The target was a tail fiber assembly protein, or possibly one domain of it: MKWNGDMWVDDPDAQRAKLVADATQHKTDLLNLADYKISILQDAVTYNLATDEESSMLESWRKFRVLVNRINENDPQNIIWPESPE

The starting binder was a 116-residue nanobody: QVQLVESGGGLVRTGGSLRLSCAASGSSSGFLFTKWYRQAPGLQREWIATIYGEHHVEYASSVEGRFTGSRENEETVYLYLNNLEPEDTAVYYCEVRRYSSGVSYWGQGTQVTVSS

The predicted pose of the binder on its target:
Amino acid sequence: MKWNGDMWVDDPDAQRAKLVADATQHKTDLLNLADYKISILQDAVTYNLATDEESSMLESWRKFRVLVNRINENDPQNIIWPESPE
Amino acid sequence: QVQLVESGGGLVRTGGSLRLSCAASGSSSGFLFTKWYRQAPGLQREWIATIYGEHHVEYASSVEGRFTGSRENEETVYLYLNNLEPEDTAVYYCEVRRYSSGVSYWGQGTQVTVSS
């Protein structure tokens, strides 16, 4: 809400800023989750301890991270969030 | 459509402990992230922990080592508050975020008061 000199009205700039902030936080949370999952799976692969399922999941999380990183949080109303591997 | 209820707050003495809970009802599937915040009188809301699914929790430095977050199930998370100090006095809020939409939901808060 902002004062336009006469009355309180909806503030489209503030509403947009909130949507951008929310999308930015969600993108950050998804990237943090992906980084965590990838780090564990990569260690298993690096030391030849990974199961076939773990190797496949590593690939899925890495693709997911690429897609999340490409999300444009500055256009929040057009975001389609990629599906989580899990 | 999602309703959150925080509970477990109360009055405790310095050095005491509490367990807070955040219970979600309604369409509970699809939540990956539960965050805890607190707001002391006259201060801005402070992030204190993020619970990422089953076993991964990040903490703010102000509470690390004293607070422990855990997930009981898809609907309920806990925040264990240990070695409480008067500076921990605040209303504690949880936020959940739906994975597919990024939409946040908030509870009404639970008061924690730590007396010296």

The site was a mostly helical surface of the target, where acidic D29 lay among H26, L30, N32, L33 and Y36, flanked by a loop running from W81 to S84. Numbering is sequential along each chain and follows no antibody scheme. Every structure here was computed and every binding outcome inferred from those models, with nothing measured.

The nanobody's F33 (CDR1) and Y52 and H56 (CDR2) rested on the helical surface, while its K35 and R97 formed salt bridges with target D29. From CDR3, Y99 and S101 reached the target's loop. Each variant was made from the template, meaning the best design up to that point.

The first mutation was H to Y at position 56, where the histidine lay against target Y36. Predicted binding was stronger, and this variant became the template. The tyrosine kept the same partner, perhaps offering it a broader aromatic face, although binder Y99 lost contact with target F64.

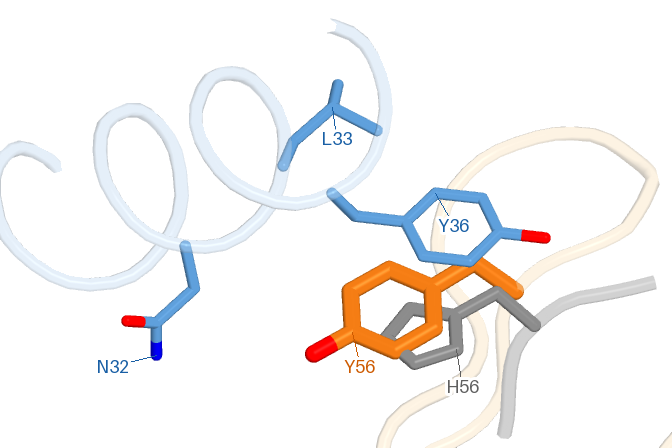
H to Y at position 56, with the old side chain gray, the new one orange, and target N32, L33 and Y36 blue. In every panel, a dashed line is a polar contact in that particular model; some don't hold up in repeat predictions, and the text doesn't count them.

Next came L to S at position 32 with Y to R at position 52. The leucine only grazed target L33, whereas the tyrosine covered target D29, N32 and L33 and hydrogen-bonded to N32. The pair was predicted to be severely damaging and was dropped. No reliable binding mode emerged; losing the tyrosine seems the likelier cause, but the two changes were not separated.

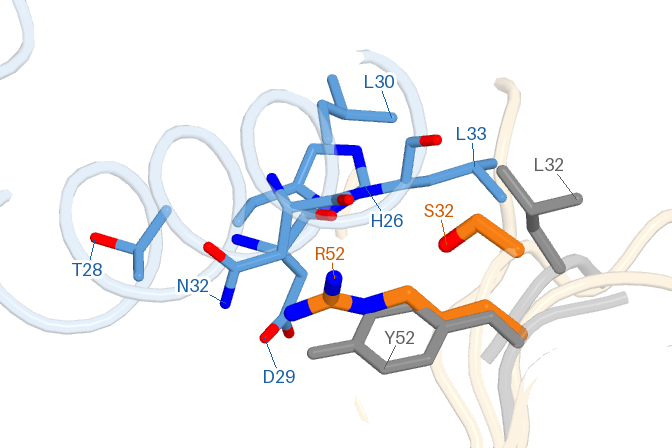
Y to R at position 52 and L to S at position 32, overlaid on the template's pose near target D29, N32 and L33.

G to L at position 53 added a side chain where CDR2 had no persistent contact. This variant was predicted to bind more weakly and was set aside. The leucine did reach target L33 and Y36, but binder R97 lost its salt bridge to target D29, a cost the new packing alone may not have covered.

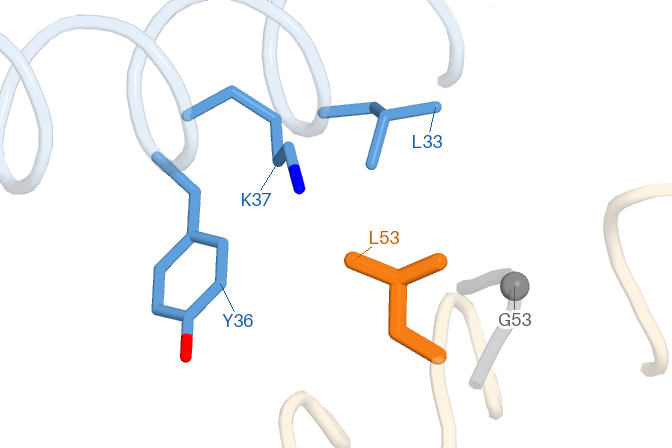
G to L at position 53, beside target L33, Y36 and K37.

In CDR3, V to I at position 103 altered another residue without a regular partner. It was predicted to be tolerated, with essentially no change, so the template kept valine. The isoleucine did not engage the target either.

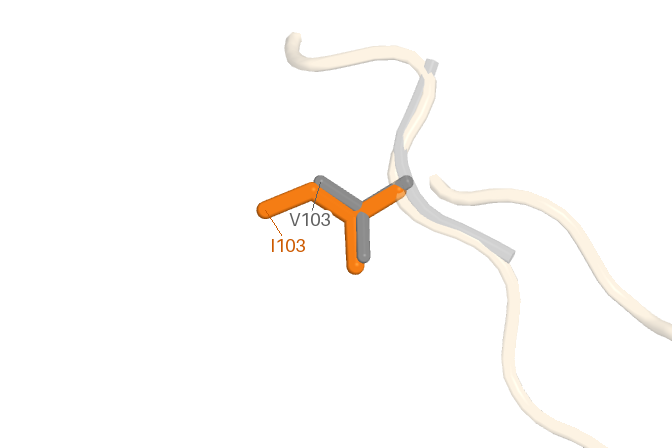
V to I at position 103, with no target residue near enough to draw.

K to P at position 35 replaced a lysine that leaned on target Q25 and paired with target D29. Predicted binding was far weaker, and the lysine stayed. The complex could not be modelled with confidence. Proline removes the positive charge and may also distort the strand.

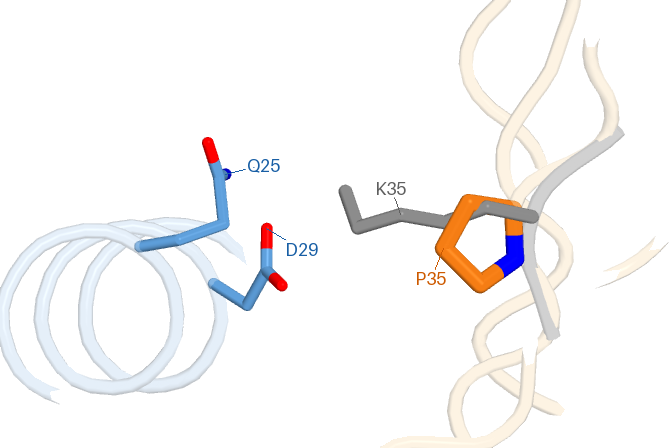
K to P at position 35, overlaid on the template's pose beside target Q25 and D29.

One variant combined L to R at position 32, F to N at position 33 and Y to K at position 56. On the target, the leucine had brushed L33, the phenylalanine had covered H26, D29, L30 and L33, and the tyrosine had met Y36. The combination was predicted to weaken binding greatly and was discarded. Its placement was uncertain, and no single mutation can be blamed.

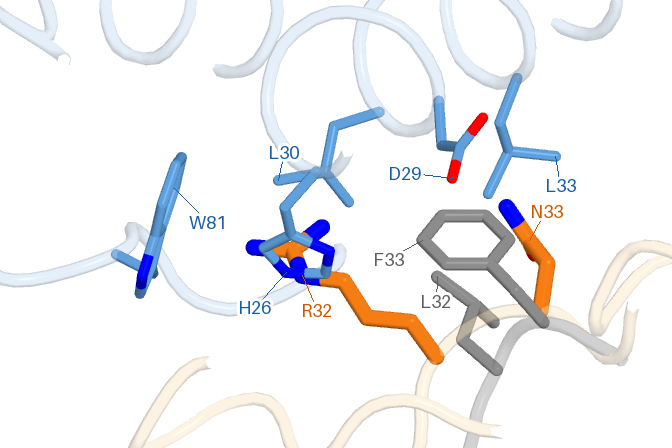
F to N at position 33 and L to R at position 32, overlaid on the template's pose near target H26, D29, L30 and L33.

S to L at position 101 changed a CDR3 serine that, in this template, just reached target W81. The mutation was predicted to be damaging and was not kept. No dependable pose resulted; possibly this part of the loop prefers a small or polar residue.

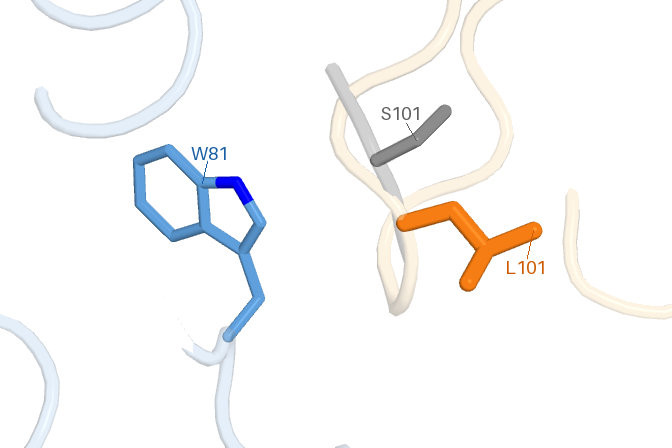
S to L at position 101, beside target W81.

The same mutation was then combined with F to N at position 33 and H to F at position 55. The original phenylalanine sat over target H26, D29, L30 and L33, while the histidine skimmed target Y36. This variant was predicted to bind much more weakly, leaving the template unchanged. With no trustworthy complex, the contributions could not be untangled.

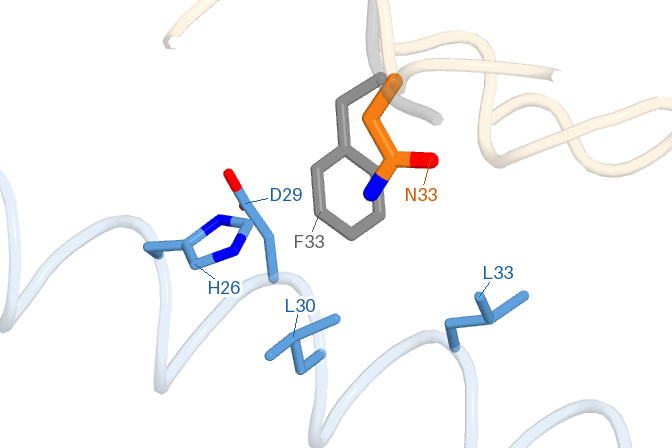
F to N at position 33, overlaid on the template's pose against target H26, D29, L30 and L33.

R to E at position 97 reversed the charge of a residue that contacted target Q25 and H26 and bridged to D29. It was predicted to be highly damaging, so arginine remained. The model offered no convincing pose, plausibly because glutamate would face the target's acidic D22 and D29.

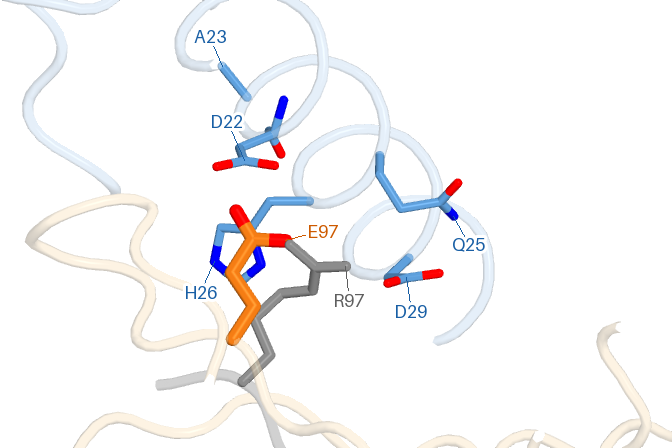
R to E at position 97, overlaid on the template's pose near target D22, Q25, H26 and D29.

G to L at position 53 then returned alongside S to T at position 100 and G to L at position 102. Binder G53 had no regular partner, S100 grazed target W81, and G102 lightly touched target D22, H26 and W81. The set was predicted to be advantageous, and all three entered the template. L53 now lay on target L33, Y36 and K37, T100 on target E83, and L102 on target A23, H26 and W81. Elsewhere, binder F31 reached target E86, Y56 reached target N32, and Y52 gained a hydrogen bond to target D29 while leaving L33. The bridge from binder R97 to target D29 was again lost. Since L53 alone had been unfavorable, the added CDR3 packing probably tipped the balance.

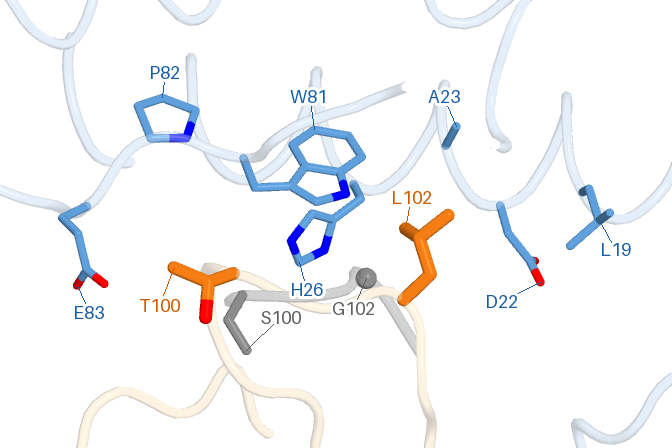
G to L at position 102 and S to T at position 100, near target A23, H26, W81 and E83.

The following variant carried F to Y at position 31, Y to N at position 56 and Y to F at position 99. Binder F31 had contacted target E86, and Y56 target N32 and Y36. Y99 had rested on target L30, L33 and S84, with a backbone hydrogen bond to H26. Predicted binding was much weaker, and none was retained. The binding mode was unresolved, so lost aromatic packing at position 56 is only one candidate explanation.

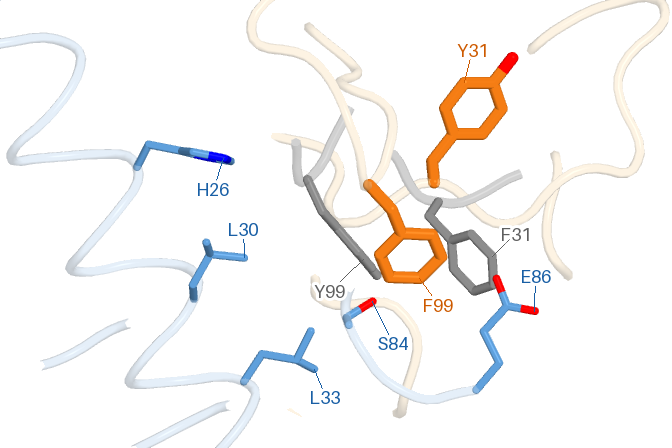
Y to F at position 99 and F to Y at position 31, near target H26, L30, L33, S84 and E86.

E to S at position 54 changed a CDR2 residue with no lasting target contact. It was predicted to weaken binding sharply and was rejected. The nanobody could not be reliably placed, and the contacts do not explain why.

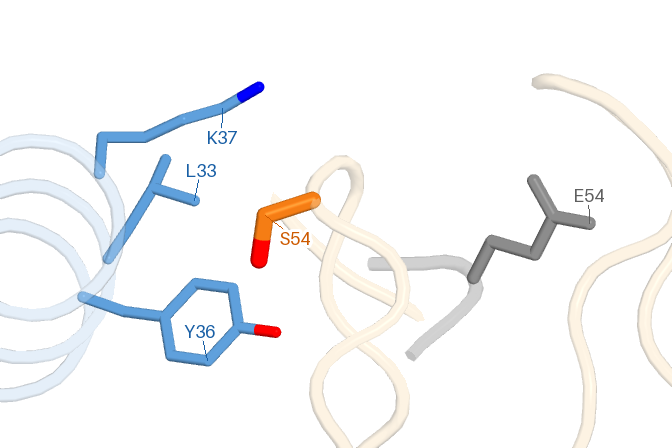
E to S at position 54, overlaid on the template's pose near target L33, Y36 and K37.

Nearby, E to K at position 58 replaced a glutamate at the fringe of target N32. This variant was predicted to bind more tightly and became the template. The lysine's contact was just as marginal, so the gain may reflect longer-range attraction to an acidic target.

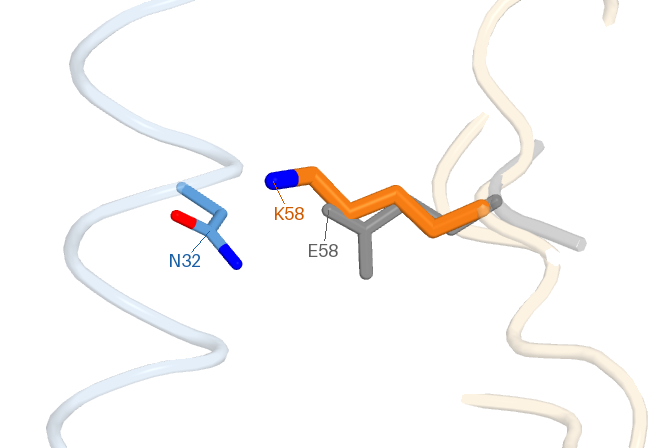
E to K at position 58, beside target N32.

S to I at position 28, F to R at position 33 and R to P at position 98 were tried together. The serine had no steady partner, the phenylalanine still covered target H26, D29, L30 and L33, and the arginine brushed target H26. Predicted binding was far weaker, and the template stood. No credible pose was found; a bulky charge near the target's leucines or a constrained CDR3 backbone could be responsible.

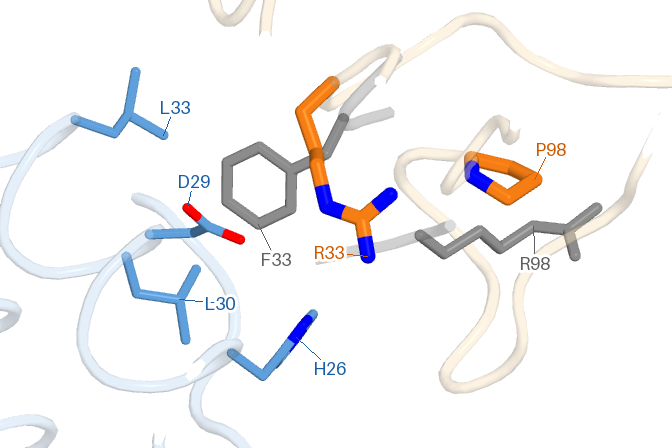
F to R at position 33 and R to P at position 98, overlaid on the template's pose near target H26, D29, L30 and L33.

F to E at position 33 changed that same phenylalanine on its own. The mutation was predicted to be very damaging and was dropped. The pose was uncertain, but a carboxylate would presumably sit poorly beside target D29, L30 and L33.

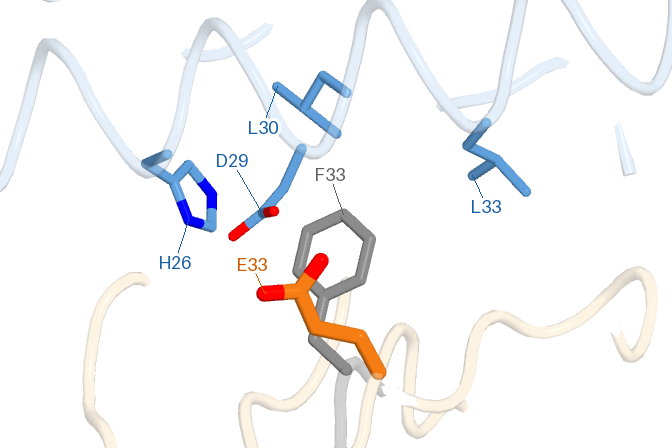
F to E at position 33, overlaid on the template's pose against target H26, D29, L30 and L33.

Another variant paired S to I at position 28, away from the interface, with F to S at position 33, over that same target patch. It was predicted to strengthen binding, and both mutations were carried forward. Neither new residue held a contact, and binder F31 left target E86, but binder L32 now settled on target D29, L30 and L33. A small, neutral serine may have made room for its neighbor to take over, although the isoleucine's contribution was not isolated.

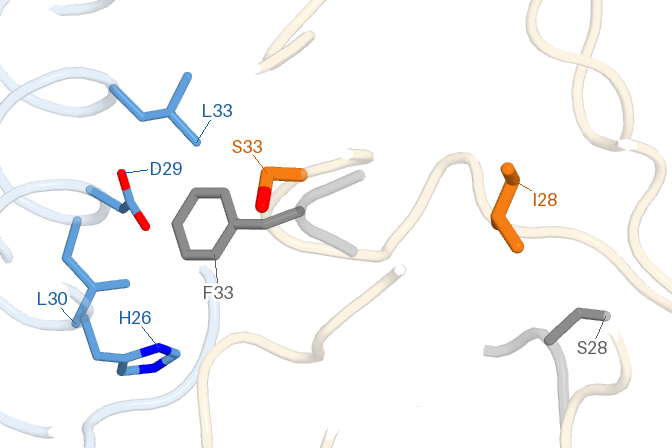
F to S at position 33 and S to I at position 28, with target H26, D29, L30 and L33.

R to Y at position 98 replaced the arginine that skimmed target H26. The variant was predicted to bind far more weakly and was not adopted. Tyrosine touched that histidine just as lightly, leaving the loss unexplained by contacts.

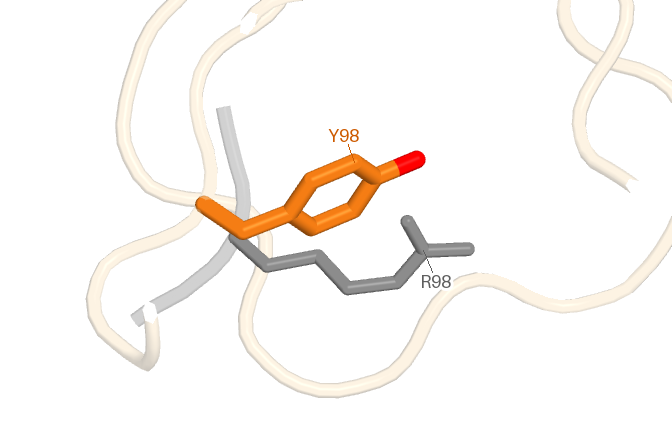
R to Y at position 98, with no target residue near enough to draw.

Y to N at position 52 shortened a side chain that lay across target D29, N32 and L33 and hydrogen-bonded to the first two. This was predicted to be severely damaging, so tyrosine stayed. No well-defined complex emerged. Asparagine can form hydrogen bonds, but probably lacks the reach and surface needed here.

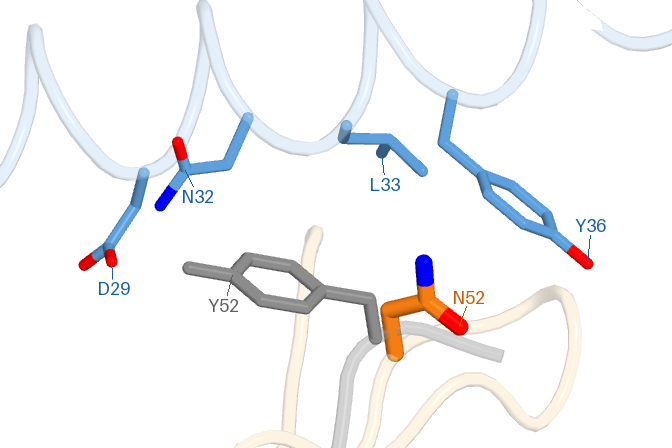
Y to N at position 52, overlaid on the template's pose near target D29, N32, L33 and Y36.

G to R at position 30 was combined with R to E at position 97 and R to P at position 98. The glycine had no stable contact, R97 now paired with target D22 and leaned on H26, and R98 grazed the same histidine. Predicted binding was much weaker, and the variant was discarded. P98 made a backbone hydrogen bond to target H26, and E97 still lay against that residue, but binder K58 lost contact with target N32. The glutamate also sat close to target D29, suggesting repulsion, consistent with its earlier effect alone.

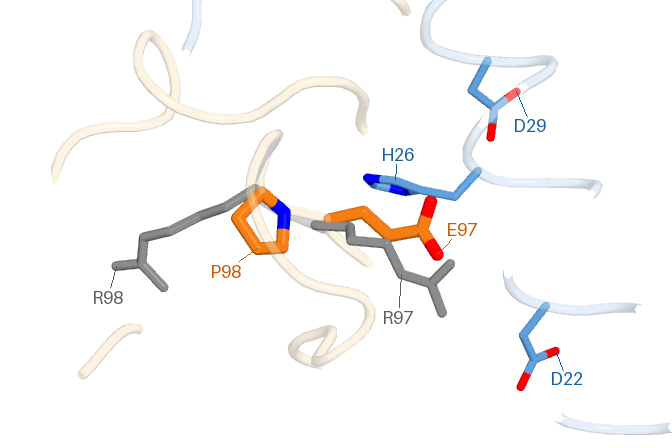
R to E at position 97 and R to P at position 98, near target D22, H26 and D29.

The best design overall carried I28, S33, L53, Y56, K58, T100 and L102. Its interface was modelled with confidence, and it was predicted to bind far more tightly than the starting nanobody.

Its sequence was: QVQLVESGGGLVRTGGSLRLSCAASGSISGFLSTKWYRQAPGLQREWIATIYLEHYVKYASSVEGRFTGSRENEETVYLYLNNLEPEDTAVYYCEVRRYTSLVSYWGQGTQVTVSS

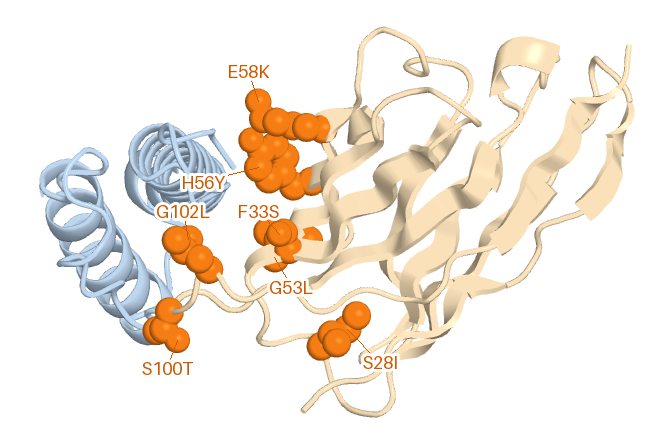
The final complex, with the target pale blue, the binder pale orange and side chains that differ from the start as orange spheres.

Against this target, the predictions favor positive charge facing the acidic residues, with binder K35 paired to target D29 and R97 to target D22, and K58 beside target N32. They favor tyrosine at position 52, for packing and hydrogen bonds to target D29 and N32, and at position 56, against target Y36. Leucines suit the nonpolar surfaces: position 32 on target L30 and L33, with a small serine next door; position 102 on target A23, H26 and W81; and position 53 on target L33, Y36 and K37, though only in company with the CDR3 changes. Binder Y99 spans target H26, L30, L33, F64 and S84, while T100 meets the target's loop at W81 and E83.

The predictions argue against acidic residues at binder positions 33 and 97, proline at 35, leucine at 101 and removal of the ring at 52. They also favor keeping binder E54 and R98, which mattered despite making little or no contact.